# Nanobody design against a Spirosomataceae stress-response A/B barrel protein

A tryptophan in a short loop, between a helix and a β-strand, marked this site on the target, a stress-response A/B barrel domain-containing protein from Spirosomataceae. The binder was a 121-residue nanobody (VHH). All structures and binding effects here were computed, and only experiments could confirm them.

Target sequence: MAFACSPKEESQEVETEATSEANPITEPAEINPFIHHVYFYLNNPESKEDRDKLVEGLNKLAEVETIQAHYIGFPASTDREVIVKDYQVSWMCFFKNLEEEEMYQKDPIHLKFIEDYGHLWSTVKVYDSIGE

Starting nanobody: EVQLVESGGGLVQPGGSLRLSCAASGSISEIEAMAWYRQAPGKGRELVAGIFGGILISYADSVKGRFTISRDNAKNTLYLQMNSLRPEDTAVYYCAFLVRLSGSSEWTNYWGQGTLVTVSS

The two are predicted to dock like this:
């Protein structure tokens, strides 16, 4: 007599506050993705016009071939003191590995992005991480 | 911290030449961009010429064929050779470097204080 075993349910330790505004997701990175995460600090932090110009540039930058997935975000309306909210725009990219992120840095699209939009920010903070 | 010091501005007659220099100080680890901008009275700041990623050299249409950007990596110095100057080139010229300092995870735009170029007969 065969008994049905329930398929093992996936653990639901989901911690996501992501909005439905995420960019379209391409195929997931391989199991050890290289994540390049940039936080932009604008010269004029209160300027919606400058923020919108930066986002325009990032949408063009998203066309770089080695980007597997990307997301453009803004500080969430959260209030815990540990949360860093002093940036204006978050740019998160997934790459296959470090080599493909380095190709992105030298891509003509990336260089044109710096040329056309680089004057908008005072500083960017970059966090690179890799999965196992 | 980085300080940018422009020099080489001045008064010149139309058709004349000037060479601007911008020396960067500080413990710079990487340079992503180096550029000259200018701002004429009553106008917005505009890109004149730039070197991006060490590869892309770009010029505003109004200066192509007359201006030449170059750099000396050993001295972290950016140059702008300005030939065949015209009255409409009159502006304050600013250099800007997008750099990462040694030991930093931040990329920062630094701007010089500007050097005045006046082209007048």
């Amino acid at each position: 007599m065969a008994f049905a075993c329930s398929p093992k349910e996936e653990s639901q330790e989901v911690e996501t506050e992501a909005t439905s505004e995420a960019n379209p997701i391409t195929e997931p990175a391989e199991i050890n993705p290289f994540i390049h995460h940039v936080y932009f600090y604008l010269n004029n932090p209160e300027s919606k016009e400058d923020r919108d110009k930066l986002v325009e540039g990032l949408n063009k930058l998203a066309e770089v071939e080695t980007i597997q997935a990307h997301y453009i975000g803004f500080p969430a309306s959260t209030d815990r003191e540990v949360i860093v909210k002093d940036y204006q725009v978050s740019w998160m990219c997934f790459f296959k590995n470090l080599e493909e992120e380095e190709m992105y840095q030298k891509d003509p699209i990336h260089l044109k992005f710096i040329e056309d939009y680089g004057h908008l920010w005072s500083t960017v903070k970059v966090y690179d991480s890799i999965g196992e | 911290e980085v300080q940018l010091v422009e020099s080489g501005g001045g008064l010149v007659q139309p058709g004349g030449s000037l060479r601007l220099s911008c020396a960067a100080s500080g413990s710079i680890s990487e340079i992503e961009a180096m550029a000259w901008y200018r701002q004429a009275p009553g106008k917005g700041r505009e890109l004149v010429a730039g070197i991006f990623g060490g590869i892309l050299i770009s010029y505003a249409d109004s200066v192509k064929g007359r201006f030449t950007i170059s750099r000396d990596n050993a001295k972290n110095t950016l140059y702008l050779q300005m030939n065949s100057l015209r009255p409409e080139d009159t502006a304050v010229y600013y250099c800007a470097f997008l750099v990462r300092l040694s030991g930093s995870s931040e990329w920062t735009n630094y701007w010089g204080q500007g050097t005045l170029v006046t082209v007048s007969s």

Residues were numbered sequentially along each chain, without an antibody numbering scheme. Every swap was made in the nanobody, and each round was compared with the parent sequence, the best design up to that point.

In the starting model, the nanobody's CDR2 lay against the target helix at Leu111, Ile114 and Glu115, while framework residues met Glu115 and His119. CDR3 reached the target's loop tryptophan, Trp121, and paired backbones with the strand from Ser122 to Val126.

## Round 1: position 56

The CDR2 swap p.Leu56Phe was predicted to bind far worse. Leucine had rested against target Leu111, and the variant could not be placed reliably. Phenylalanine is also hydrophobic, but its broad, rigid ring may have fitted poorly beside the helix.

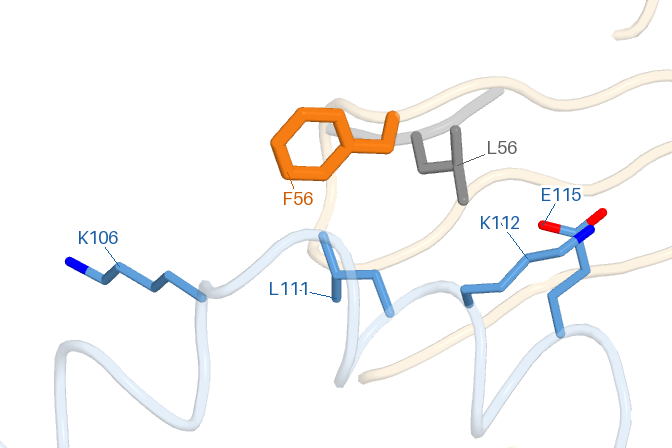
The p.Leu56Phe swap near target Leu111, with the old side chain in gray, the new one in orange and target residues in blue. Throughout, dashed lines are the polar contacts of just the one model drawn; a bond that most other predictions lack is treated as absent in the text.

## Round 2: position 53

With p.Gly53Val in CDR2, the design came out far behind in the prediction. Glycine had only grazed target Leu111, and no dependable binding arrangement emerged with valine. A branched side chain may have crowded the helix or restricted a backbone turn that glycine allowed.

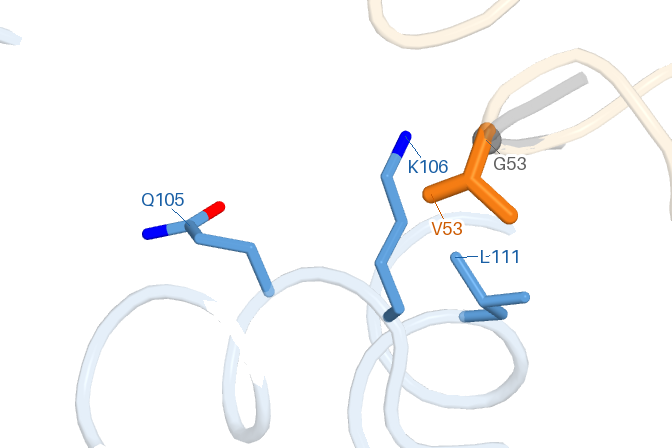
The p.Gly53Val variant, overlaid on the earlier pose, near target Gln105, Lys106 and Leu111.

## Round 3: position 109

In CDR3, p.Asn109Trp was predicted to improve binding greatly. Asparagine had hydrogen-bonded to the backbone of target Gly118 and Trp121. Tryptophan kept the Gly118 bond and the backbone pairing with target Ser122, and it now nestled against Gly118 and Trp121.

Glycine leaves room for a large ring, and the added buried surface probably outweighed losing both the hydrogen bond to target Trp121 and nanobody Leu98's packing there. This variant became the parent sequence.

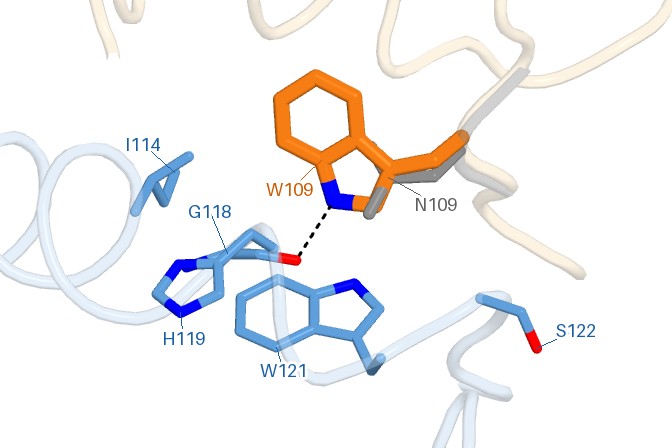
The p.Asn109Trp swap beside target Gly118, Trp121 and Ser122.

## Round 4: positions 52, 58, 105 and 108

Combining p.Phe52Tyr, p.Ser58Arg, p.Ser105Asp and p.Thr108Ala made the nanobody much less likely to bind, by the model. In the parent sequence, Phe52 had covered target Ile114 and Glu115, and Ser105 had brushed the strand. Ser58 and Thr108 had hydrogen-bonded to target Glu115 and Thr123, respectively. Losing their hydroxyls may have mattered, but the variant's placement was uncertain and no swap could be singled out.

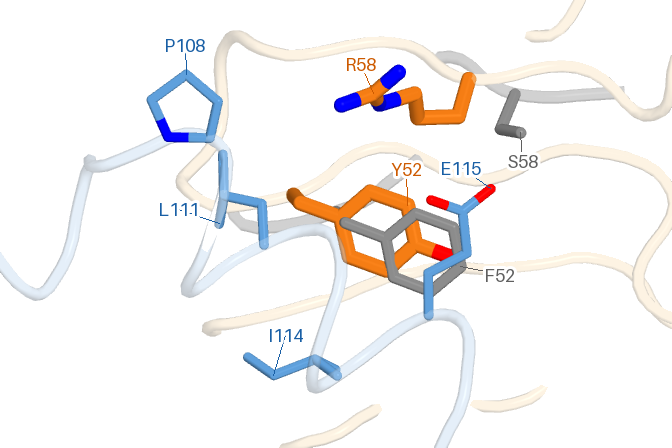
The p.Phe52Tyr and p.Ser58Arg swaps near target Leu111, Ile114 and Glu115.

## Round 5: position 108

The CDR3 swap p.Thr108Tyr was predicted to impair binding severely. Tyrosine lay against target Thr123 without threonine's hydrogen bond, and nanobody Glu106 lost its packing with that residue. Tyrosine's hydroxyl sits much farther from the backbone, probably too far for so close a partner.

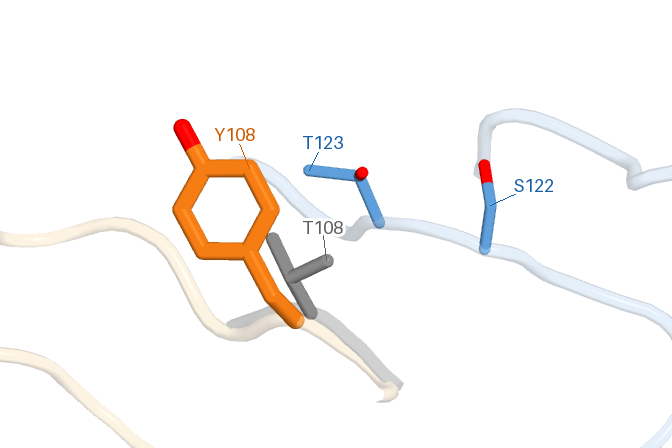
The p.Thr108Tyr swap beside target Ser122 and Thr123.

## Round 6: position 52

Making p.Phe52Asn in CDR2 left the design far behind in the prediction. The ring had spanned target Ile114 and Glu115, and without it the model found no convincing complex. A small polar amide was probably poor cover for that stretch of helix.

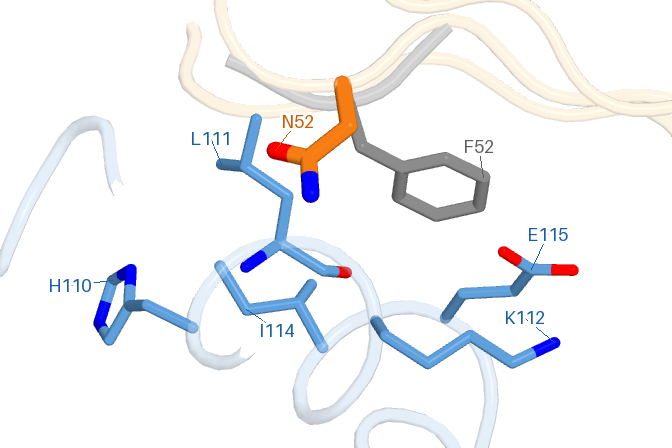
The p.Phe52Asn variant, overlaid on the earlier pose, near target Ile114 and Glu115.

## Round 7: positions 58, 105, 107 and 108

A variant with p.Ser58Thr, p.Ser105Arg, p.Trp107Tyr and p.Thr108Asp was predicted to bind much worse. Nanobody Trp107 had both packed against target Val124 and paired with its backbone. A smaller ring there, or disturbed hydrogen bonds at positions 58 and 108, could have contributed. With no reliable pose, the cause stayed unresolved.

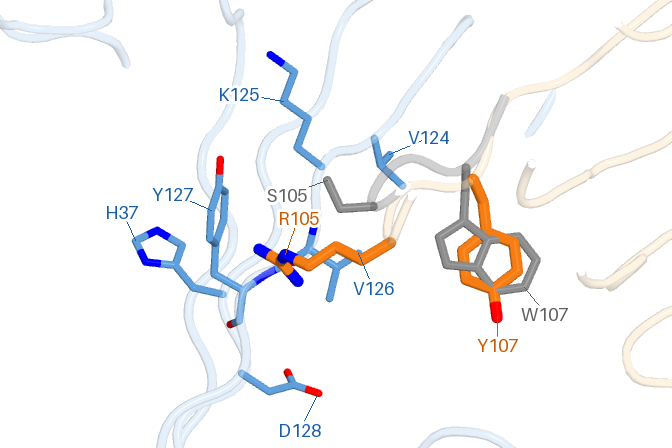
The p.Trp107Tyr and p.Ser105Arg swaps, overlaid on the earlier pose, along target Val124 to Asp128.

## Round 8: positions 32, 56, 105 and 106

Together, p.Glu32Thr, p.Leu56Ile, p.Ser105Thr and p.Glu106Leu were predicted to impair binding heavily. Nanobody Glu32 in CDR1 had leaned on target Ile114, and Glu106 in CDR3 had formed a salt bridge with target Lys125. Leucine cannot supply that charge, though the other swaps may have shared the blame. The model could not settle on a position for this variant.

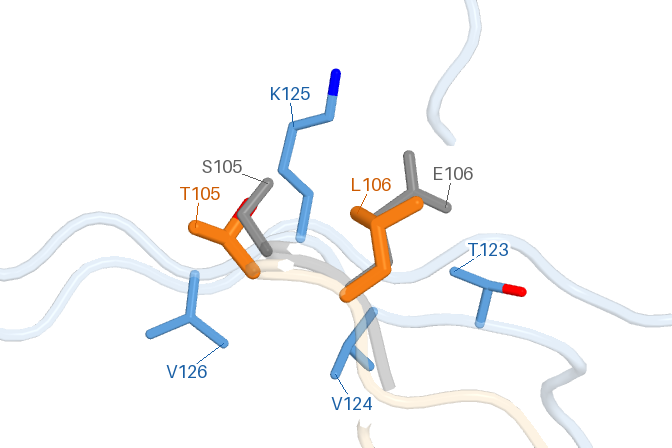
The p.Glu106Leu and p.Ser105Thr swaps near target Thr123 to Val126.

## Round 9: positions 58, 98, 108 and 109

The set p.Ser58Thr, p.Leu98Gln, p.Thr108Tyr and p.Trp109Glu was far less likely to bind, by the model. It gave no trustworthy pose. It repeated the tyrosine that had fared badly alone, and it put polar side chains at positions 98 and 109, where nonpolar ones had faced target Trp121. Either could have been costly.

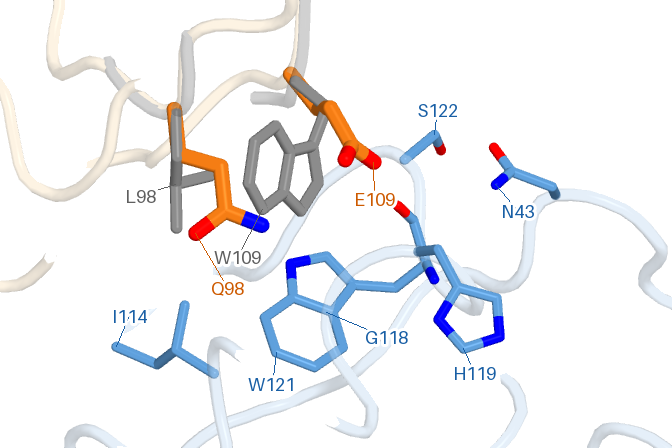
The p.Trp109Glu and p.Leu98Gln swaps, overlaid on the earlier pose, near target Gly118 and Trp121.

## Round 10: positions 32, 52, 53 and 56

With p.Glu32Asp, p.Phe52Gly, p.Gly53Lys and p.Leu56Phe, the nanobody was predicted to bind far worse. All these positions had faced target Leu111 or Ile114, and the variant's docking was unreliable. It lost the ring at 52, added bulk at 53 and repeated the round 1 swap, leaving several plausible causes.

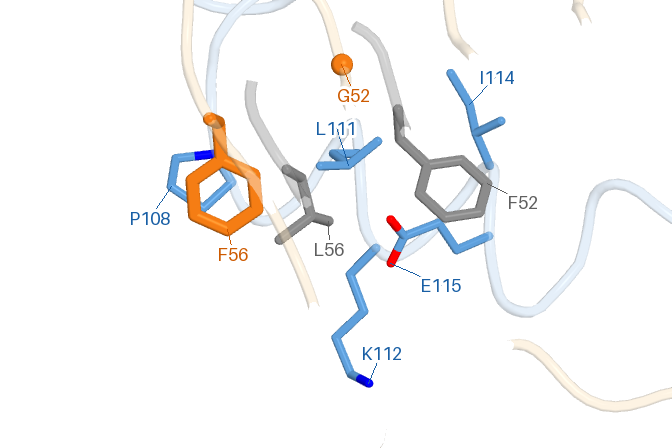
The p.Leu56Phe and p.Phe52Gly swaps near target Leu111, Ile114 and Glu115.

## Round 11: position 56

On its own, p.Leu56Asn came out far behind in the prediction. Asparagine hardly reached target Leu111, and a backbone hydrogen bond gained between nanobody Ser105 and target Val126 did not compensate. Taken with the phenylalanine result, this suggested that the position needed both leucine's nonpolar character and its shape.

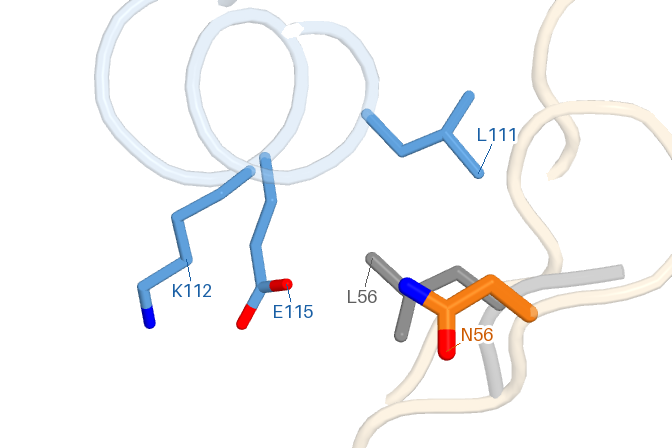
The p.Leu56Asn swap near target Leu111, Lys112 and Glu115.

## Round 12: positions 29, 32, 98 and 105

The combination of p.Ser29Phe, p.Glu32Ile, p.Leu98Phe and p.Ser105Asn was predicted to bind better. In CDR1, position 29 made no lasting target contact before or after, and Ile32 touched target Ile114 more lightly than glutamate had.

In CDR3, Phe98 settled against target Trp121, which leucine had only skimmed, and Asn105 paired backbones with target Val126, where serine had made glancing contact. Aromatic packing and firmer strand pairing were both plausible benefits, but neither was isolated. All four swaps entered the parent sequence.

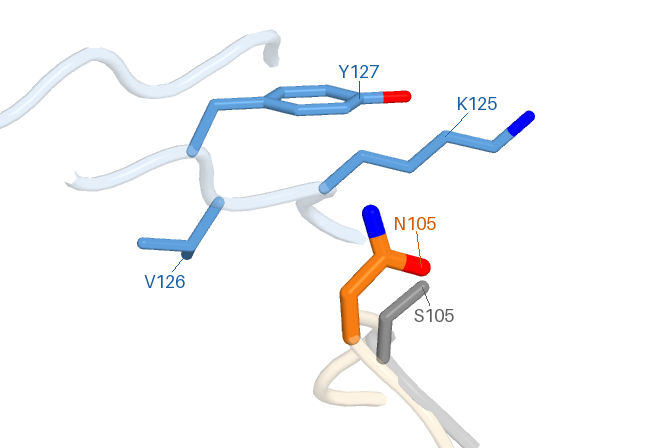
The p.Ser105Asn swap beside target Lys125, Val126 and Tyr127.

## Round 13: position 98

By the model, p.Phe98Val made the nanobody less likely to bind. Valine still met target Trp121, while nanobody Asn105 gained a hydrogen bond to the backbone of target Val126 and Trp109 gained packing against target Ser122. These contacts did not explain the decline, though valine may simply have covered less of the tryptophan.

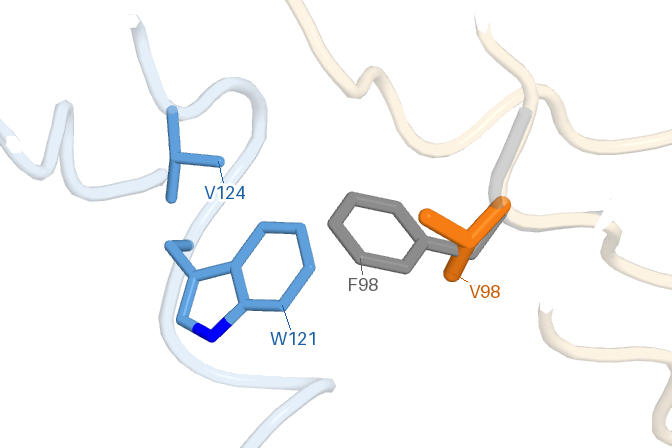
The p.Phe98Val swap near target Trp121 and Val124.

## Round 14: position 58

The CDR2 swap p.Ser58Lys was predicted to impair binding sharply. Lysine replaced serine's hydrogen bond to target Glu115 with a salt bridge and packing, but it brought a positive charge close to target Lys112. Framework Leu47 of the nanobody also lost its contact with Glu115. Repulsion and crowding probably cost more than the salt bridge returned.

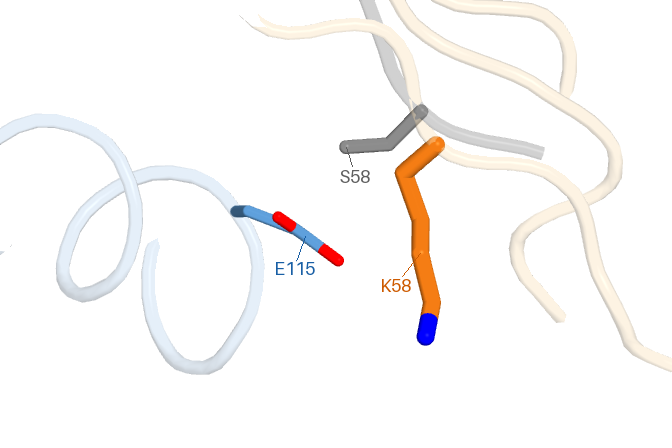
The p.Ser58Lys swap beside target Glu115.

## Round 15: position 33

Introducing p.Ala33Lys in CDR1 put the design far behind in the prediction. Alanine had sat at the edge of contact with target Ile114, and the variant had no well-defined pose. There may have been no room for a long, charged side chain beside that nonpolar residue.

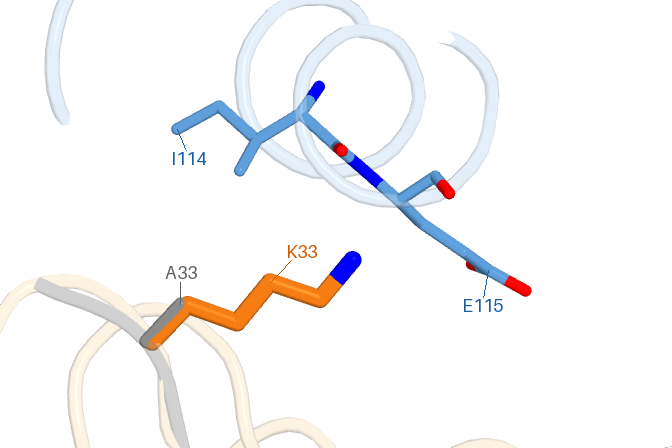
The p.Ala33Lys variant, overlaid on the earlier pose, near target Ile114 and Glu115.

## Round 16: position 103

In CDR3, p.Gly103Arg came out ahead in the prediction. Neither residue made steady contact with the target. Nearby, nanobody Asn105 added a side-chain hydrogen bond to the backbone of target Val126, while Glu106 lost its packing against target Thr123. The benefit may have been indirect, through loop shape or overall charge. The swap was kept in the parent sequence.

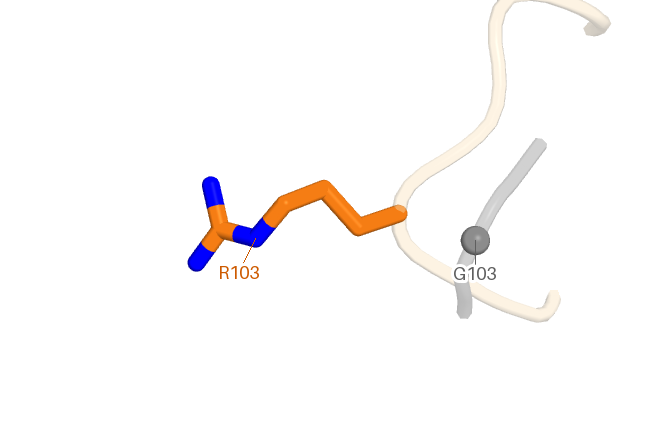
The p.Gly103Arg swap, with no target residue close enough to be drawn.

## Round 17: position 105

With p.Asn105Tyr, the nanobody was predicted to bind worse. Tyrosine kept the backbone pairing with target Val126 and lay against target Lys125 and Tyr127, and nanobody Glu106 regained contact with target Thr123. However, asparagine's side-chain bond to the Val126 backbone was gone, and at this strand edge it may have been worth more than the extra packing.

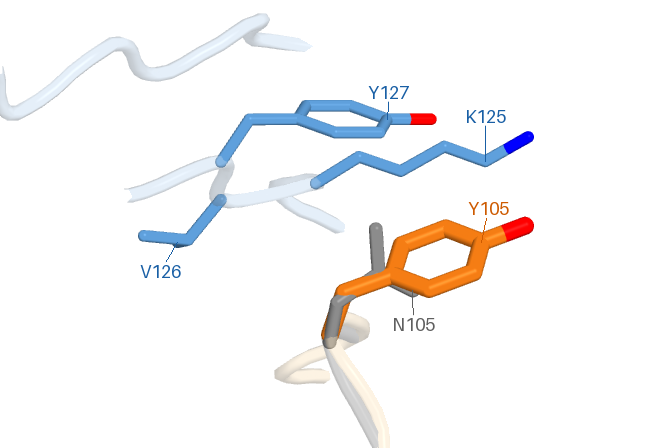
The p.Asn105Tyr swap beside target Lys125, Val126 and Tyr127.

## What the predictions favored

The best design came from round 16 and carried p.Ser29Phe, p.Glu32Ile, p.Leu98Phe, p.Gly103Arg, p.Ser105Asn and p.Asn109Trp. It was predicted to bind far better than the starting nanobody, with a confidently modelled interface.

Final nanobody: EVQLVESGGGLVQPGGSLRLSCAASGSIFEIIAMAWYRQAPGKGRELVAGIFGGILISYADSVKGRFTISRDNAKNTLYLQMNSLRPEDTAVYYCAFFVRLSRSNEWTWYWGQGTLVTVSS

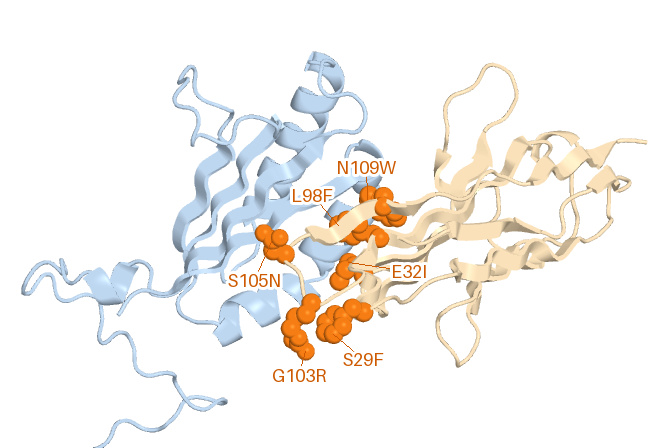
The final complex, with the target in pale blue, the nanobody in pale orange and side chains that differ from the start as orange spheres.

Around target Gly118 and Trp121, the predictions favored aromatic side chains: tryptophan at nanobody position 109 gave the largest gain, and phenylalanine beat valine at 98. Along the target strand, they favored backbone pairing supported by short polar side chains, with nanobody Asn105 at Val126 and Thr108 at Thr123. Nanobody Trp107 covered target Val124 and Val126, and Glu106 paired with target Lys125, although neither was tested alone.

On the target helix, the predictions favored the original fit: nanobody Phe52 over Ile114 and Glu115, Leu56 against Leu111, and the small Ser58 hydroxyl at Glu115. Nanobody Ile55, Leu47 and Tyr37 completed this face but were never varied. The changes to avoid, by the model, were valine at nanobody position 53, lysine at 33 or 58, a polar amide at 52 or 56, a ring at 56, and tyrosine in place of the hydrogen-bonding side chains at 105 and 108.